# Designing a minibinder against a Shewanella DUF4177 domain-containing protein

Target, a DUF4177 domain-containing protein from Shewanella: MIPFTITRLHTNFGIIKAKGLWEAQAVDSTQVNVLEQLSTDGWVELDVLHPANGQFIAAISPLVFQHLLSQQNA

Starting binder: SSFDEMFEIWKGQLEGASKKEVERVDAASYNALLDARAKGKPEYADFIRFLERLIAFIDSLLERIDAAEAQQ

Predicted starting complex, target first:
């Protein structure tokens, strides 16, 4: 797997910044290690290991994958 | 239209603003867009198009700011 950094991504769940590992051949391989959400007061880090964030991370992981794939094919 | 005039006003204000202020407007505008889309009323159509245009400009502006910072 290779590292990624997404500076800004607009999603149905807000604007996010993410870092982690991914593999283009494996859609389920995306691992988000650092996650921030942009508020009107600035960037707020979400604890990716906290169970309360598990559903959110599961929802954004395929969006992260599709974004990274689109950049690779551009 | 009045939304075209409003866009030009916002464009001018944001081009002179700090990165933090541009990011604040990005978050506020995108939240408003998601809310307007969720309500789904036809009277919001012009407002939605305005927000989409504004957010596209903001994304372009933030890319330029990020590129300038990376050169430092």

All structures and changes in binding described here are computed predictions, and none is confirmed by measurement.

## Design 1

Do the binder replacements E23->L/Y30->N/L62->V raise binding?

Result: They don't; predicted binding falls. Helix 2 loses an acid and an aromatic ring, and a leucine on helix 3 shrinks. Neither version can be placed reliably on the target, so contacts cannot explain the drop. The starting binder remains the incumbent, the best design so far.

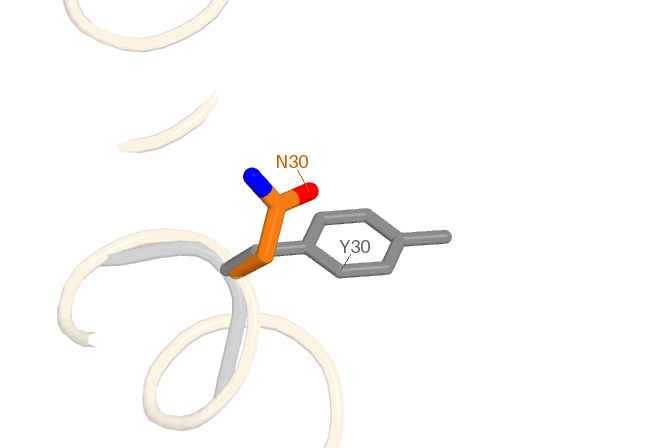
Y30->N, with the old binder laid onto the new pose, the old side chain gray and the new one orange; target residues, blue in close-ups, are too distant to appear. Only one of the repeated predictions is pictured each time, with dashes for its possible hydrogen bonds; the discussion ignores those that don't recur across predictions.

## Design 2

Does Y30->R affect how the binder binds the target?

Result: It seems to: predicted binding weakens. A flexible, positive side chain takes the place of the ring on helix 2, but without a dependable model of either complex the cause is unclear. The incumbent stays.

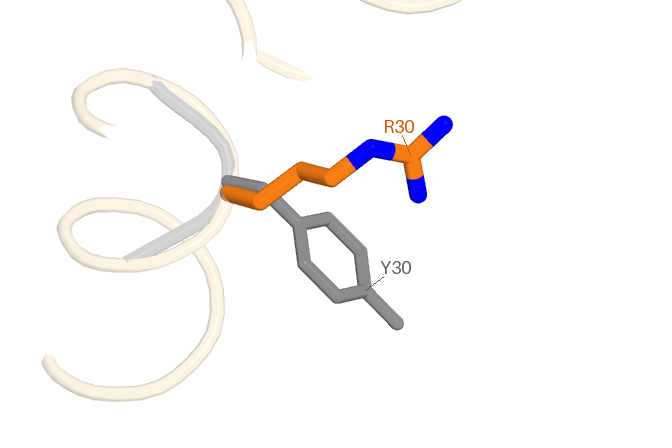
Y30->R, with the old binder laid onto the new pose and no target residue near enough to draw.

## Design 3

What does D59->F do to binding?

Result: Nothing notable; predicted binding holds steady. Trading an acid on helix 3 for an aromatic ring leaves the binder's position on the target uncertain, and the replacement is not kept.

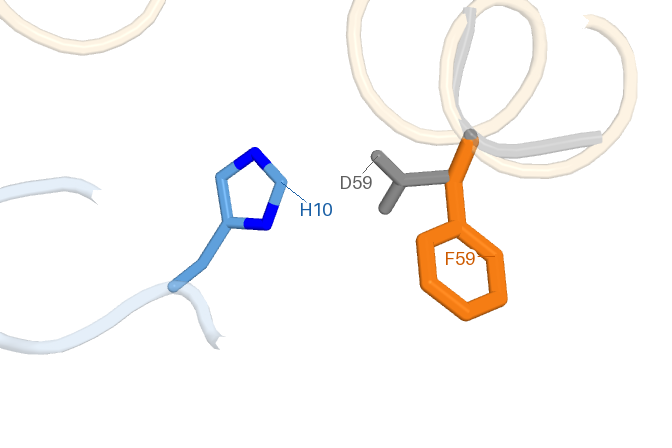
D59->F, shown with target H10.

## Design 4

Does R24->H/A27->M/L34->Y reduce the binder's affinity for the target?

Result: Yes, predicted affinity decreases. All three replacements lie on helix 2, and two add bulk. There is still no trustworthy interface to interpret, so none can be singled out. The incumbent stays.

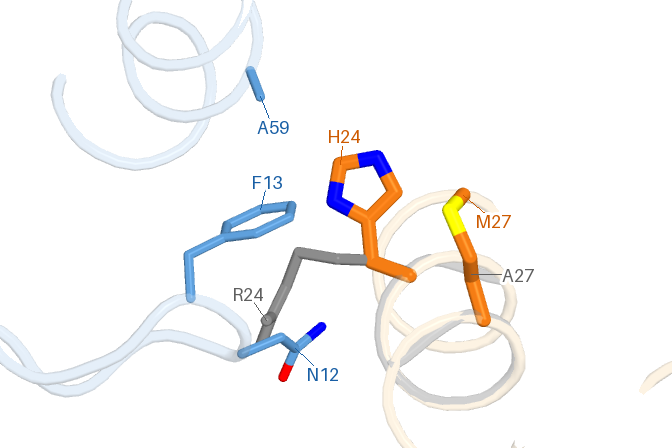
A27->M and R24->H with target N12, F13 and A59, the old binder laid onto the new pose.

## Design 5

What is D26->L likely to do to binding?

Result: It is predicted to enhance it. The binder now takes up a well-defined position, with L26 on helix 2 resting against I15 and L38 in the target's strands. Both are hydrophobic, so leucine probably suits them better than aspartate, whose charge is costly to remove from water. This design becomes the incumbent.

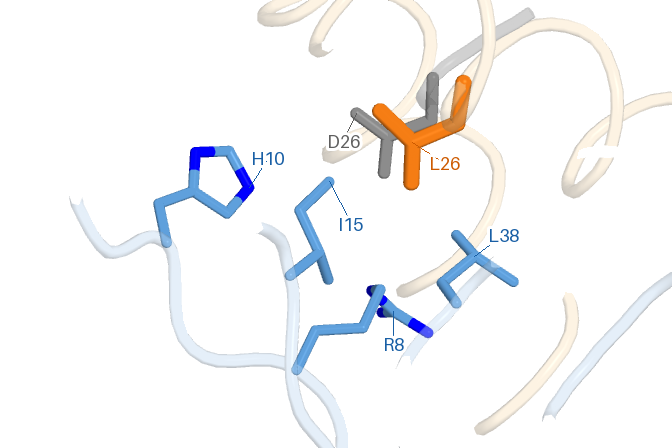
D26->L, shown with target R8, H10, I15 and L38.

## Design 6

After L26->D/I55->Q/L62->D, does the binder attach better than before?

Result: No, it is predicted to attach far less well. In the incumbent, binder L26 meets target I15 and L38, while on helix 3, I55 grazes target H10 and L62 lies against target R8. With all three made polar, the binder has no reliable placement. Undoing the helpful leucine at 26 plausibly contributes, though the effects cannot be separated. The design is dropped.

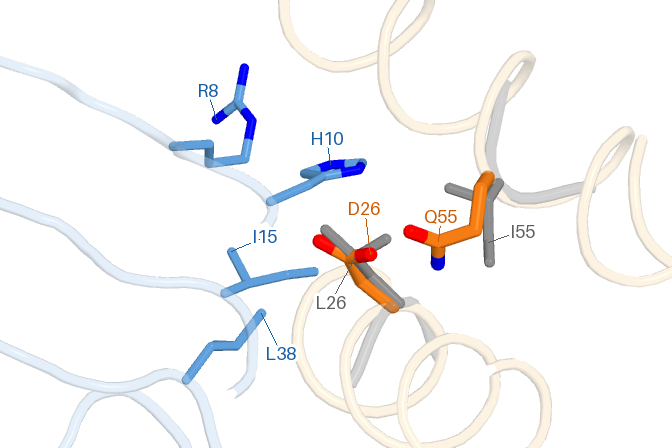
L26->D and I55->Q with target R8, H10, I15 and L38, the variant laid onto the earlier design's pose.

## Design 7

Does A27->T raise binding?

Result: It doesn't; it lowers predicted binding sharply. Binder A27, on helix 2, nestles against target L38 and the loop residues S39 and T40. With threonine, the complex is no longer modelled with confidence, which suggests that a branched side chain is too bulky where alanine's methyl group fits. Alanine stays.

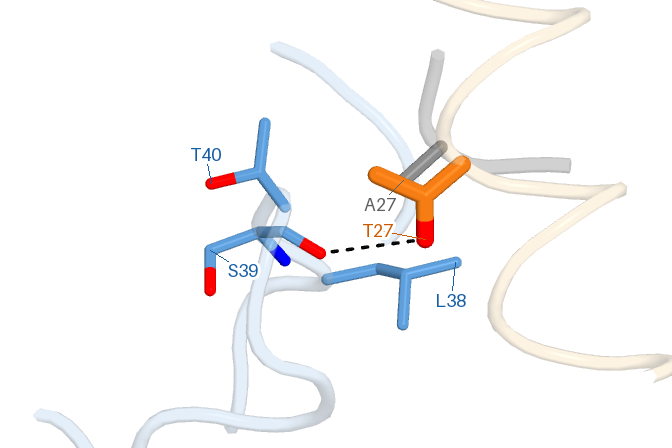
A27->T, shown with target L38, S39 and T40.

## Design 8

Does A27->G/S60->P/D66->E affect how the binder binds?

Result: It doesn't appear to; predicted binding is about the same. Binder G27 only brushes target L38 and S39, and packing is lost between binder R24 and target T40 and between binder Y30 and target T11. On helix 3, E66 preserves the salt bridge that D66 makes with target R8, and position 60 has no lasting target contact either way. The contacts do not explain why the lost packing costs so little. The incumbent stays.

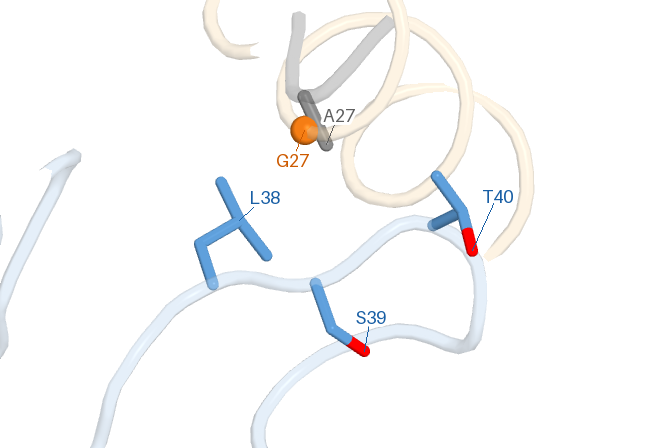
A27->G, shown with target L38, S39 and T40.

## Design 9

What does E63->D do to binding?

Result: It greatly strengthens predicted binding. On helix 3, binder E63 hardly reaches R8 in a target loop, whereas D63 forms a salt bridge with it. Binder D59 also gains a backbone hydrogen bond to that arginine. Since the charge is unchanged, the likely advantage is geometric: the shorter side chain holds its carboxylate where the arginine can pair with it. This design becomes the incumbent.

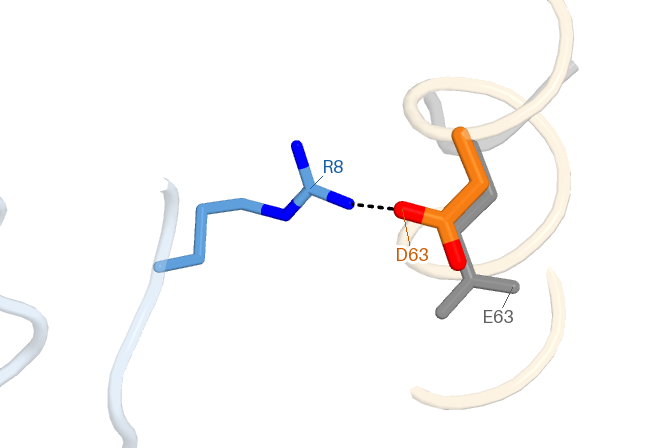
E63->D, shown with target R8.

## Design 10

Does Q71->A reduce the binder's affinity for the target?

Result: No, predicted affinity seems steady. Position 71 lies at the end of helix 3, where neither glutamine nor alanine makes a consistent target contact, so there is probably little to gain or lose. The replacement is not kept.

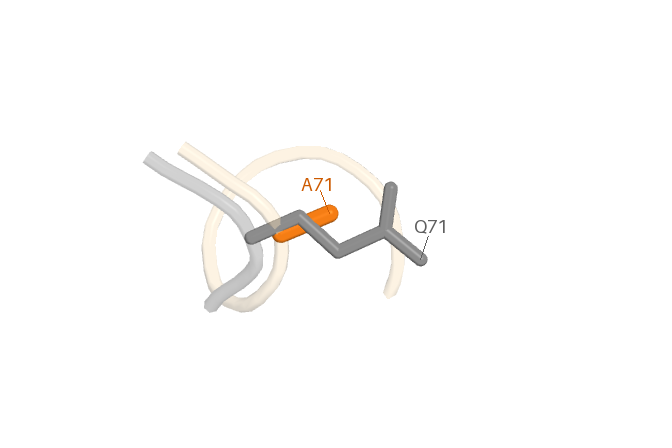
Q71->A, with no target residue near enough to draw.

## Design 11

What is D63->M likely to do to binding?

Result: It is expected to diminish it greatly. Uncharged methionine cannot make aspartate's salt bridge and only skims target R8. Binder D59 also loses its salt bridge and backbone hydrogen bond to that arginine, suggesting that D63 helps position it for neighbouring contacts. The incumbent keeps D63.

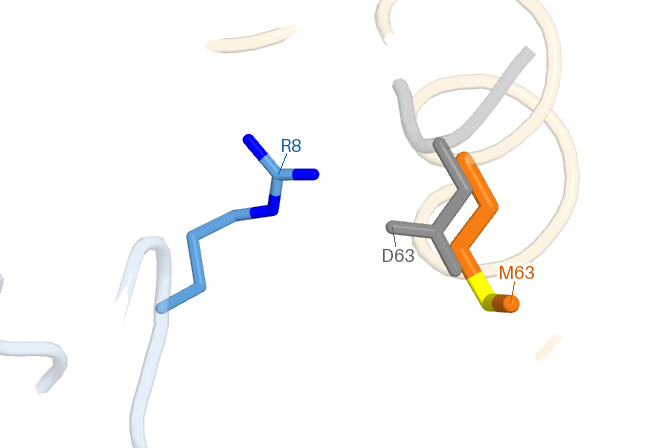
D63->M, shown with target R8.

## Design 12

Could you say whether the binder attaches better after Y30->R/L34->M/D59->N?

Result: No, it is predicted to attach much less well. In the incumbent, binder Y30 lies across target H10, T11, G14 and I15 and hydrogen-bonds to the backbone of T11. Binder L34 lightly touches target T11, N12 and G14, and binder D59 pairs with target R8. The new design has no dependable placement. Losing the ring or the acid could each be costly, but neither is tested alone here. The incumbent stays.

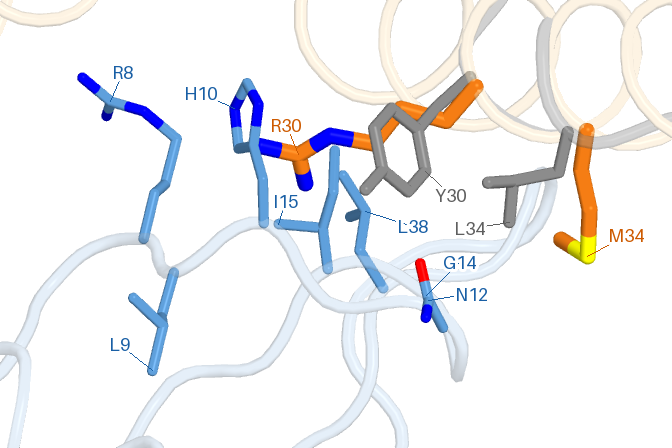
Y30->R and L34->M with target residues including H10, N12, G14 and I15, the variant laid onto the earlier design's pose.

## Design 13

Does W10->T/A45->R/D59->E raise binding?

Result: It does, in the prediction. Binder E59 keeps the salt bridge with target R8 and gives up the backbone hydrogen bond, but now presses against target R8 and H10 and hydrogen-bonds to the histidine. Binder positions 10, on helix 1, and 45, on helix 3, make no sustained target contact before or after. Glutamate's longer reach is a plausible explanation, although the other replacements could act through the binder's fold. All three pass into the new incumbent.

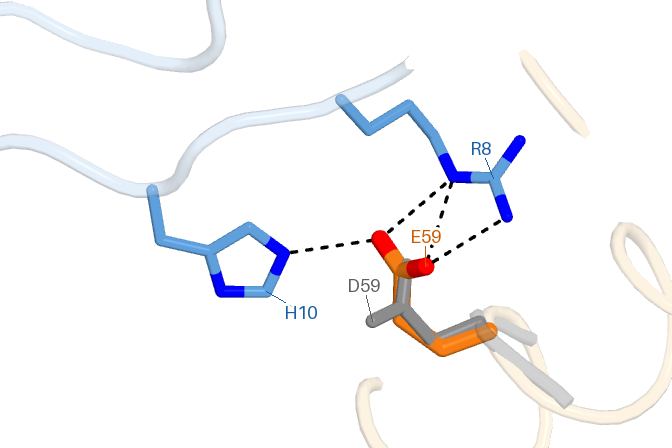
D59->E, shown with target R8 and H10.

## Design 14

Does D63->Q affect how the binder binds the target?

Result: It seems to: predicted binding weakens greatly. Glutamine can form hydrogen bonds but lacks the charge behind aspartate's salt bridge with target R8, and the binder's placement becomes uncertain. Polarity alone appears insufficient here, and D63 stays.

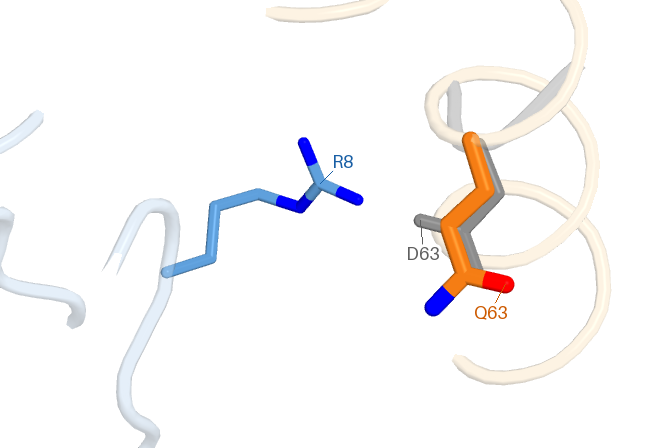
D63->Q with target R8, the variant laid onto the earlier design's pose.

## Design 15

What does A27->T do to binding in the current incumbent?

Result: It weakens predicted binding severely, as in design 7. Alanine sits against target L38, S39 and T40, and threonine again leaves no convincing complex. The improved contacts on helix 3 apparently cannot compensate for crowding here. The replacement is dropped.

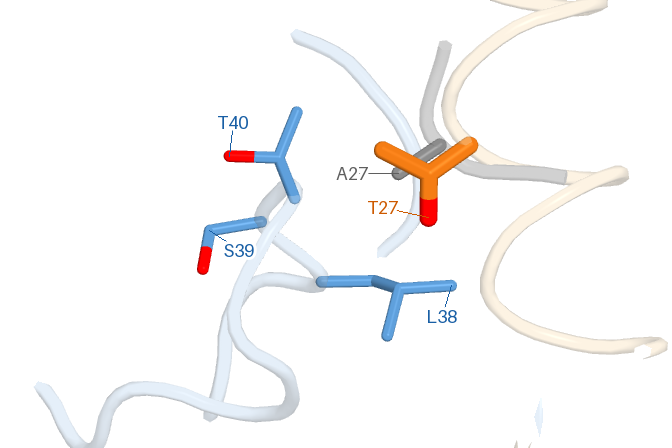
A27->T, shown with target L38, S39 and T40.

## Design 16

Does R24->K/A27->M/I55->A reduce the binder's affinity?

Result: Yes, predicted affinity falls steeply. In the incumbent, binder R24 leans on target T40, binder A27 fits against target L38, S39 and T40, and binder I55 grazes target H10. The new design cannot be positioned reliably. Methionine's bulk at 27 is a reasonable suspect, given the threonine results, but it is not isolated. The incumbent stays.

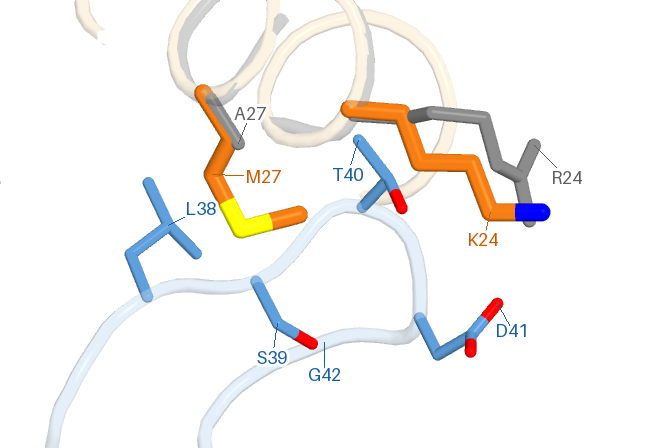
A27->M and R24->K with target L38, S39, T40, D41 and G42, the variant laid onto the earlier design's pose.

## Design 17

What is A27->L likely to do to binding?

Result: It is predicted to diminish it greatly. Leucine still meets target L38, S39 and T40, and binder E23 gains contact with target L38. However, binder R24, L26 and L34 lose their packing against target T40, L38 and N12, respectively. The larger side chain seems to keep its own contacts while levering helix 2 out of place. The incumbent stays.

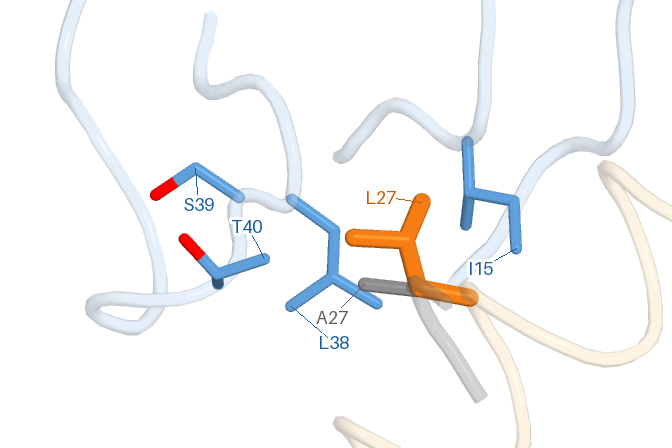
A27->L, shown with target I15, L38, S39 and T40.

## Which design is best overall?

Design 13 is the best, carrying W10->T/D26->L/A45->R/D59->E/E63->D. It is predicted to bind far better than the starting binder, and its interface is modelled with confidence.

Final binder: SSFDEMFEITKGQLEGASKKEVERVLAASYNALLDARAKGKPEYRDFIRFLERLIAFIESLLDRIDAAEAQQ

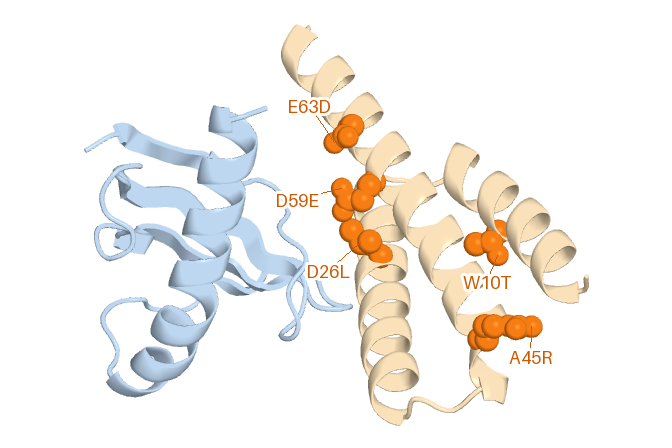
The whole final complex, with the target pale blue, the binder pale orange and the side chains that differ from the start as orange spheres.

## What does this target want from a binder?

On helix 2, the predictions favor a close, largely hydrophobic fit: leucine at 26 against target I15 and L38, and a small residue at 27 against target L38, S39 and T40. Alanine serves there, and glycine is tolerated in one combined design. Binder Y30 spreads its ring over target H10, T11, G14 and I15 and hydrogen-bonds to the T11 backbone. Around these, binder E23 hydrogen-bonds to target W43, and binder R24 and L34 rest on target T40 and N12. The separate contributions of Y30 and these flanking residues are untested in this interface.

On helix 3, the predictions favor acids at 59, 63 and 66 around target R8, with binder L62 lying alongside it. Length matters as well as charge: aspartate does far better than glutamate at 63, either acid makes the salt bridge at 66, and glutamate at 59 also reaches target H10, though its benefit is not isolated.

The predictions argue against side chains larger than alanine at 27, neutral residues at 63 and aspartate at 26. Replacing a residue away from the interface, such as binder Q71, is predicted to offer little on its own.